# Editing a minibinder against a response regulatory domain

The surface this binder covers runs from an acidic loop, along a largely hydrophobic helix, to a neighbouring loop and the start of another helix. It belongs to a response regulatory domain-containing protein from Acetobacteraceae.

Target sequence: MTAGLQRPRSPQPEAVPGVVRPALQAAPSSPPPATPGKPAGEAGEEGWPEGSTVLVVEDDLLIRMNLAQMIEILGFSPAEAGRAEEALDWLRSNPAPALMLTDLSLPGMDGMALAVEARNIHPRLPVLLVTGHNEASVKVPPELRPGLGFLGKPFAMRQLEEAVRALWRQRVAQ

Starting binder: SRIKRLIKDLRPLMIEFLRQNGIPVDSIDEVEEVQKKYFEKRKGLDSKTIKYLNGQYQVALEELNQ

Here is the predicted structure of the unmutated complex.
């Protein structure tokens, strides 16, 4: 598990004299963004540090438990909210989580509206919207587009992992 | 394996849903048969919860066999 979260960096060019290349171009991982702005926790080339918090928002208890279990299996620390308002209260009271995973079809304030409000609290918060319909992803407010991902139900663990990794890559590229 | 852990974690959630809906579950190892009986017995019942849990279970089984 831990070895999978920390990928080795590409080796530096060896002993080829010339310019300052070795230090600046030493590894293709020279562009691996060290986590810009250094959020809490150590980010590796492959994702957030083990134990990073993911806020899971889902109104159904059993579904929320499954989402949290999957998040735990991937090495994160899940925080849970059963309603959008609860999620917002949590976001106001805590440092920014690594990402918020929310069902799109929440009663009351839906997951898209929640993402808008969550970004008012943590402007660069990555958000992963879980949806049963492709059409739900059509209407994205332009300000949400960076750091917003979609995951269609049902999904494999690999698909969840890939979606999270994609958000990580977008986060560090900004 | 992570997929085996996911399947192990899913089973009690599916059993709990069935129990909350008055469907007896005699054996945790036979969840697939109980799910079939539930689906046939409750044909037309559209529950967000069971659709999700059943869908995730089937996808996890498929992923395990890859």
């Amino acid at each position: 598990m831990t070895a999978g979260l920390q990928r080795p960096r590409s080796p530096q060019p060896e002993a080829v004299p010339g310019v300052v290349r070795p230090a600046l171009q030493a590894a293709p991982s020279s562009p691996p963004p060290a986590t810009p702005g250094k959020p809490a926790g150590e980010a590796g080339e492959e994702g957030w540090p083990e134990g990073s918090t993911v806020l899971v928002v889902e109104d159904d208890l059993l579904i929320r438990m499954n989402l949290a279990q999957m998040i735990e299996i991937l090495g994160f620390s899940p925080a849970e909210a059963g309603r959008a308002e609860e999620a917002l209260d949590w976001l106001r009271s805590n440092p920014a989580p690594a990402l918020m995973l929310t069902d799109l079809s929440l009663p009351g304030m839906d997951g898209m509206a929640l993402a808008v409000e969550a970004r008012n609290i943590h402007p660069r918060l990555p958000v992963l919207l879980v949806t049963g319909h492709n059409e739900a992803s059509v209407k994205v407010p332009p300000e949400l587009r960076p750091g917003l991902g979609f995951l269609g139900k049902p999904f494999a663990m690999r698909q969840l992992e890939e979606a999270v990794r994609a958000l990580w890559r977008q986060r560090v590229a900004q | 394996s992570r997929i085996k852990r996911l399947i192990k974690d899913l089973r009690p959630l599916m059993i709990e849903f069935l129990r909350q809906n008055g469907i007896p579950v005699d054996s945790i190892d036979e969840v697939e048969e109980v799910q079939k009986k539930y689906f046939e017995k409750r044909k037309g019942l559209d529950s967000k919860t069971i659709k999700y849990l059943n869908g995730q279970y089937q996808v996890a089984l498929e992923e395990l066999n890859q």

The 66-residue binder meets the target mainly through helices 1 and 3. All structures and binding changes here are computed, with no measurement to confirm them. Each mutant is made from the running best, initially the starting binder, and compared with it.

## P to K at position 12, R to H at position 42

Predicted binding moves upward, and both edits are carried forward. Neither position holds a steady target contact before or after, so contacts do not explain the gain. Removing proline may steady helix 1, but the two edits are not tested separately.

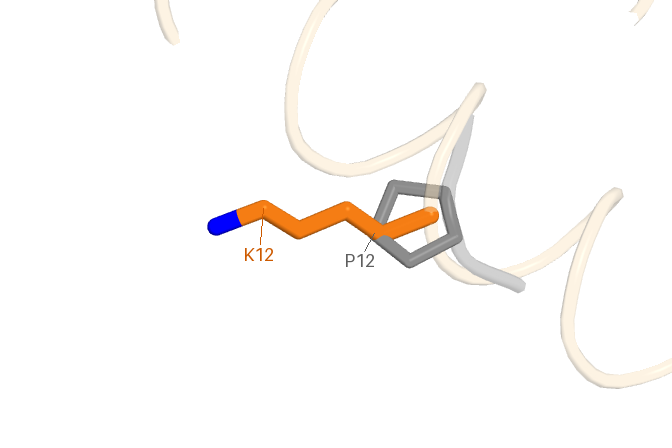
P to K at position 12, with the old side chain gray and the new orange; target residues, blue in close-ups, are too distant to appear. Here and below, any dashes link polar atoms that lie close in one sampled model; the text goes by what most predictions agree on, which may be fewer bonds.

## L to M at position 13, Y to R at position 52

In this model, the pair appears to leave the binder far worse at binding. Binder L13 originally rests against target M65 and N66, while binder Y52 lies against target I63, N66 and K153 and hydrogen-bonds to N66. The mutant cannot be placed reliably; arginine may be unwelcome beside the target's lysine.

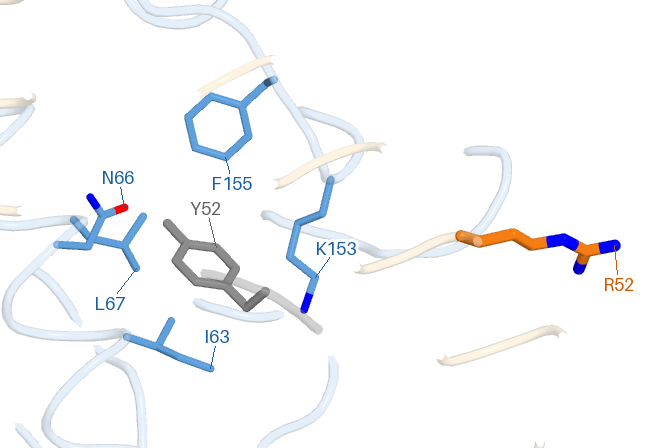
Y to R at position 52, overlaid on the earlier pose, with target I63, N66, L67, K153 and F155.

## D to E at position 9, K to E at position 48, Y to L at position 52

In this binder, these edits sharply reduce predicted binding, and no dependable pose emerges. In the running best, D9 touches target Q69, and K48 forms salt bridges with target E58 and D59. Glutamate would probably repel those acids, while leucine lacks the ring and hydroxyl of binder Y52.

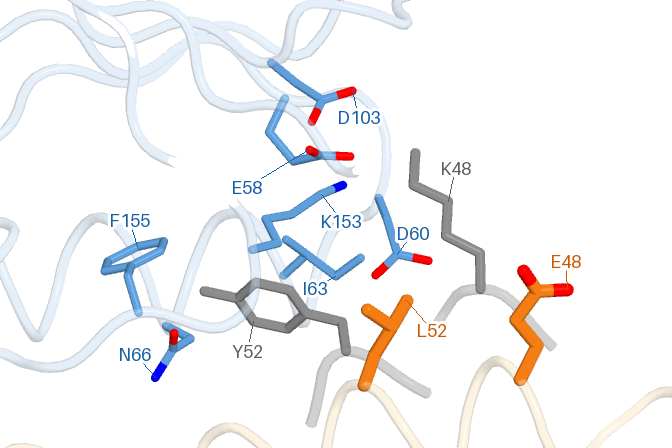
Y to L at position 52 and K to E at position 48, overlaid on the earlier pose, with target E58, D60, I63, N66, D103, K153 and F155.

## L to I at position 13, Q to L at position 56, Q to M at position 66

Predicted binding goes steeply downward. Binder I13 adds contact with target L62, but binder L56 loses the hydrogen bond to target F155's backbone, and binder M66 loses the one to target R158. The missing polar bonds may outweigh the extra packing.

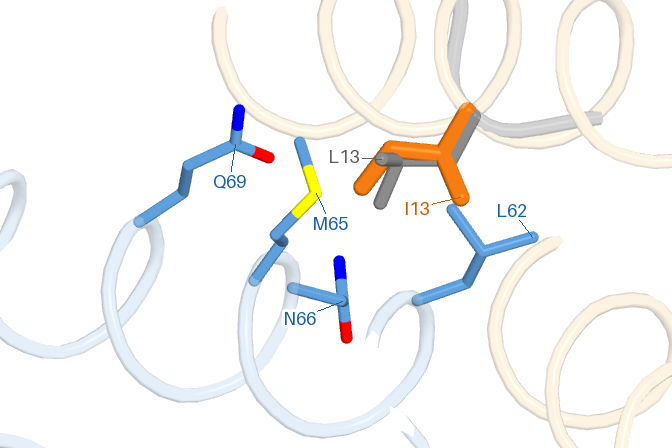
L to I at position 13, with target L62, M65, N66 and Q69.

## D to A at position 9, F to E at position 17, E to K at position 63

The model makes this mutant a much poorer binder, with no trustworthy placement. Alanine shortens the side chain facing target Q69, and glutamate replaces a ring against hydrophobic target L62. Lysine reverses the charge that pairs with target R158. Any of these could contribute.

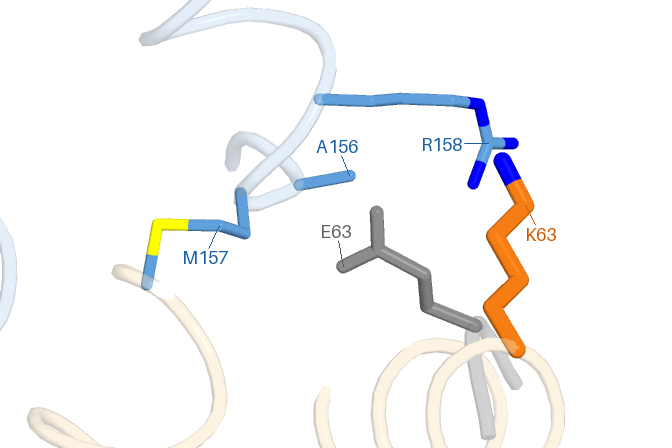
E to K at position 63, overlaid on the earlier pose, with target A156, M157 and R158.

## V to K at position 34, K to H at position 51, V to A at position 59

These edits hardly alter predicted binding and are not kept. Positions 34 and 51 make no lasting target contact in either form. Binder V59 covers target P154, F155 and A156, whereas alanine only grazes the last two, suggesting some slack here.

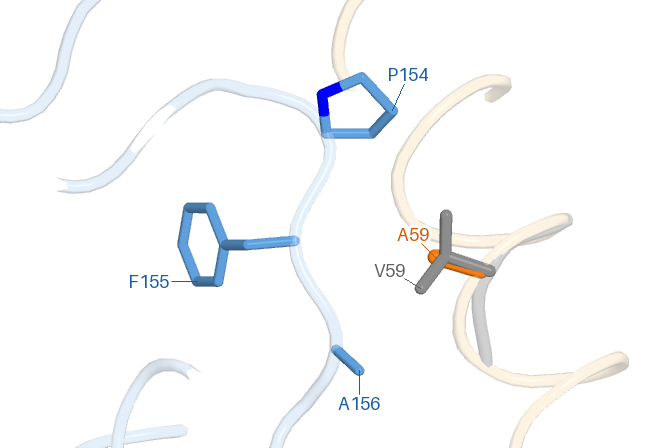
V to A at position 59, with target P154, F155 and A156.

## K to E at position 48, Q to Y at position 56, E to K at position 63

Computed binding falls a long way, and the pose is uncertain. The charge reversals would turn salt bridges with target E58, D59 and R158 into repulsions. Tyrosine may also be too bulky where glutamine bonds to target F155's backbone.

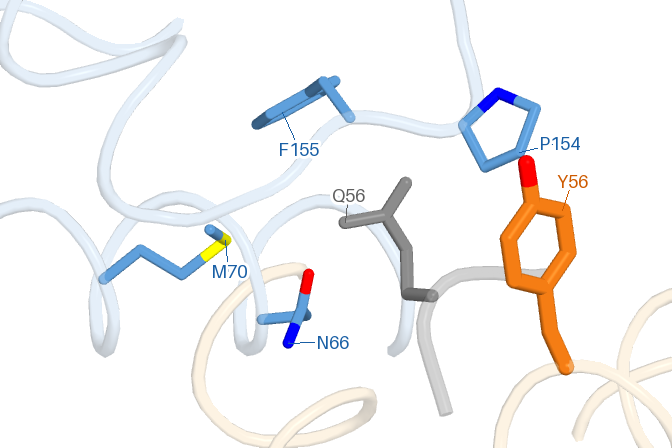
Q to Y at position 56, overlaid on the earlier pose, with target N66, M70, P154 and F155.

## R to G at position 5, L to M at position 13

In this model, the mutant appears worse at binding. Glycine gives up arginine's salt bridge with target E72 and its contact with target I73, and may loosen helix 1. Binder M13 additionally reaches target L62, and binder D9 gains a hydrogen bond to target Q69, apparently without compensating.

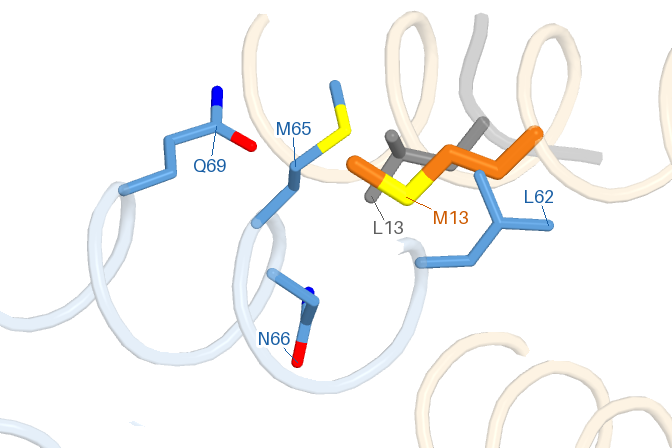
L to M at position 13, with target L62, M65, N66 and Q69.

## L to V at position 6, E to S at position 63

This pair leaves predicted binding about level and is dropped. Binder L6 sits against target M70 and M157; valine only brushes I73 and M157. Serine loses glutamate's salt bridge with target R158 and its hydrogen bonds to the target backbone at M157 and R158. The contacts do not explain why this costs so little.

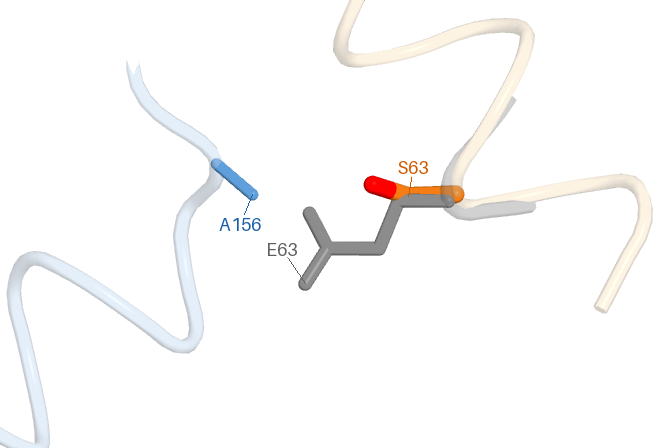
E to S at position 63, with the old binder overlaid on the new pose beside target A156.

## K to V at position 8, Q to F at position 35, D to K at position 46

The predicted direction is upward, making this mutant the running best. None of the three positions steadily touches the target, before or after. However, binder K48 gains a salt bridge with target D103. The nearby loop edit might help position it, though no edit is isolated.

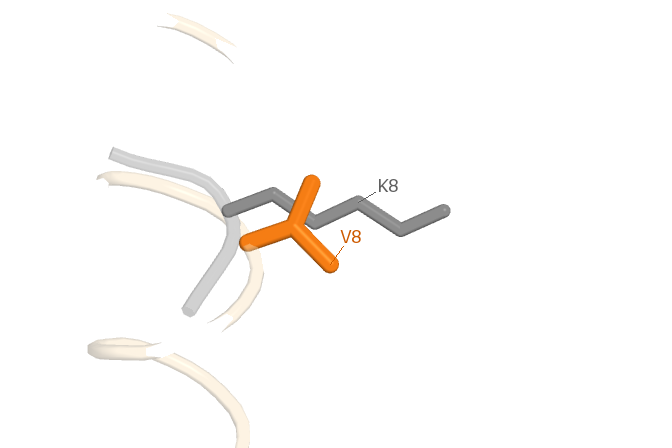
K to V at position 8, with no target residue near enough to draw.

## I to M at position 3, K to P at position 48, Y to I at position 52

As modelled, this mutant binds far less well and has no convincing pose. Proline removes the charge that engages target E58, D59 and D103, and isoleucine cannot replace tyrosine's hydrogen bond to target N66. Whether methionine keeps binder I3's contact with target M157 is unknown.

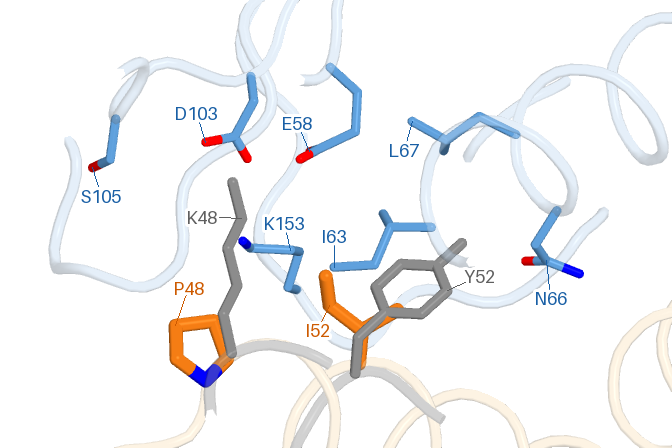
K to P at position 48 and Y to I at position 52, overlaid on the earlier pose, with target E58, I63, N66, L67, D103, S105 and K153.

## L to F at position 13, K to G at position 48, Y to R at position 52

These edits greatly reduce expected binding, leaving the placement unresolved. Glycine offers the acidic cluster no partner, arginine may repel target K153, and phenylalanine could crowd target M65 and N66.

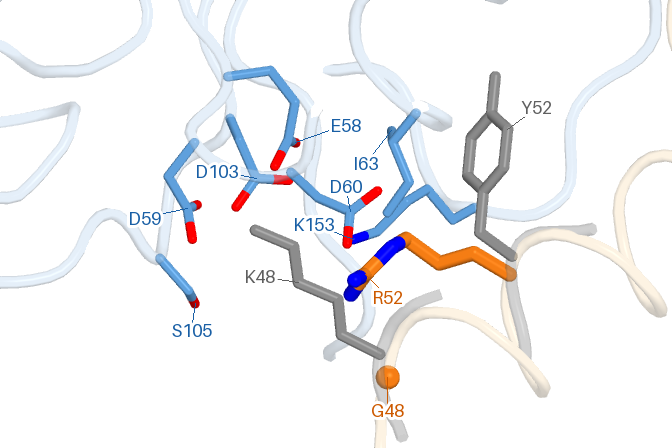
Y to R at position 52 and K to G at position 48, overlaid on the earlier pose, with target E58, D59, D60, I63, D103, S105 and K153.

## E to V at position 16, E to M at position 63

Predicted binding shows no clear shift, so the running best stands. Valine preserves the contact with target L62. Methionine still meets target A156 but loses the polar bonds to target M157 and R158, again suggesting they are dispensable.

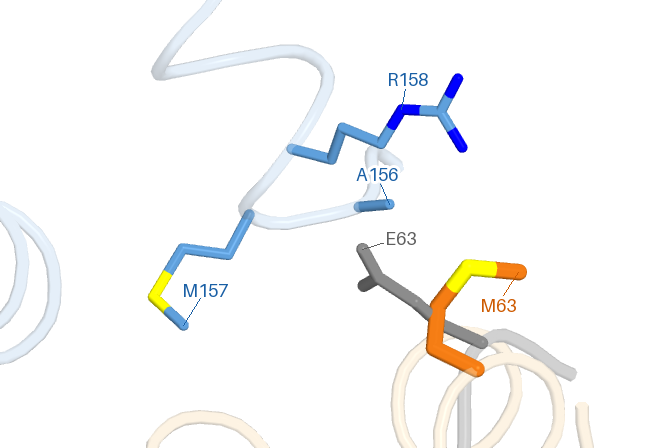
E to M at position 63, with target A156, M157 and R158.

## L to F at position 6, E to R at position 16, E to M at position 63

In this model, the trio appears to weaken binding. Binder F6 adds contacts with target N66 and I73, but binder Q56 and V59 lose their packing against target F155. Arginine still touches target L62. Since M63 is tolerated in the previous mutant, the larger ring or the new positive charge is the likelier cause.

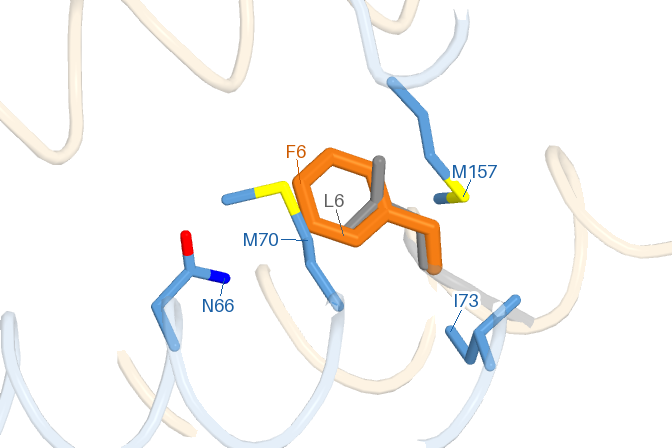
L to F at position 6, with target N66, M70, I73 and M157.

## R to H at position 5, F to Y at position 17, E to S at position 63

In this binder, these edits do not appreciably alter predicted binding, and none is retained. Histidine maintains contact with target I73, and tyrosine with target L62, so both seem adequate substitutes. Serine again gives up glutamate's bonds and merely skims target A156.

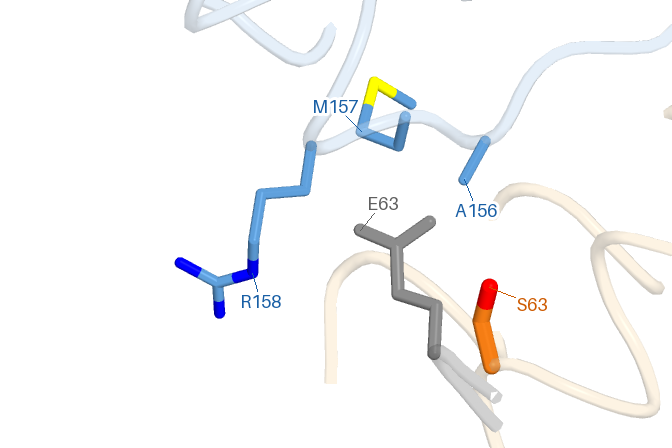
E to S at position 63, with target A156, M157 and R158.

## D to F at position 9, E to T at position 16

Computed binding stays roughly flat, and the running best is unchanged. Phenylalanine extends position 9's reach from target Q69 to M65 and N66, while threonine keeps touching target L62. Binder L6 loses contact with target M157, perhaps offsetting the addition.

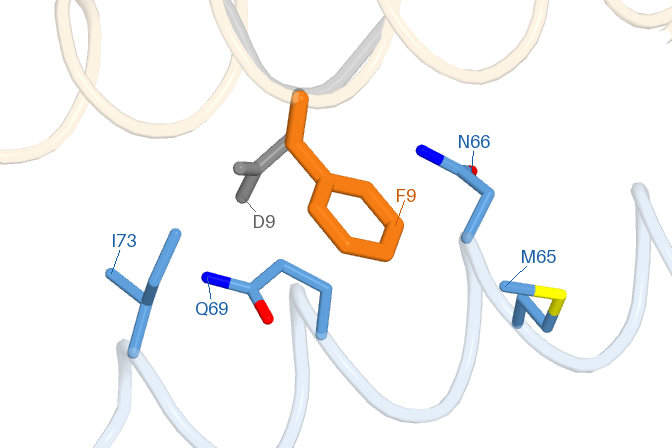
D to F at position 9, with target M65, N66, Q69 and I73.

## D to N at position 9, Y to K at position 52, V to L at position 59

The model suggests this mutant is worse at binding. Binder N9 and L59 keep their predecessors' contacts. Binder K52 still touches target I63, but loses target N66 and brings like charge near target K153. Binder K48 also loses its bridges to target E58 and D59, hinting that tyrosine helps hold this region in place.

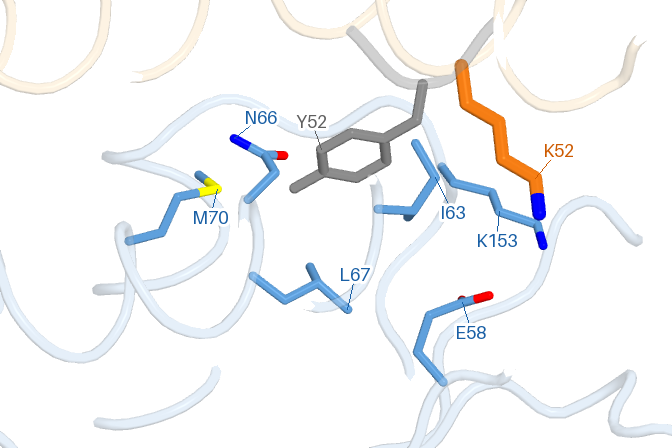
Y to K at position 52, with target E58, I63, N66, L67, M70 and K153.

## The overall best

The best design combines P to K at position 12, R to H at position 42, K to V at position 8, Q to F at position 35 and D to K at position 46. It has a confidently modelled interface and is predicted to bind far better than the start, although none of these residues steadily contacts the target.

Final sequence: SRIKRLIVDLRKLMIEFLRQNGIPVDSIDEVEEVFKKYFEKHKGLKSKTIKYLNGQYQVALEELNQ

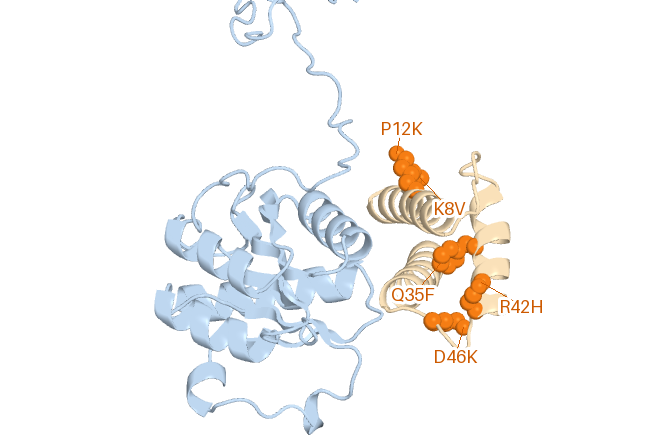
The final complex, with the target pale blue, the binder pale orange and side chains that differ from the start as orange spheres.

## What this target wants

The predictions favor a binder with positive K48 at the target's acidic cluster, aromatic Y52 against target I63, N66 and K153, and polar Q56 bonding to target F155's backbone. Every mutant altering these fares worse, though always alongside other edits. On binder helix 1, they favor keeping L13 against target M65 and N66, and an aromatic ring at position 17 against target L62.

Binder positions 9, 16, 59 and 63 look more forgiving, and added contacts alone do not ensure better predicted binding. The models argue against reversing the charge at binder positions 48 or 63, putting positive charge at 52, and possibly glycine at 5 or a bulky ring at 6. They favor preserving the central contacts while exploring positions outside the interface.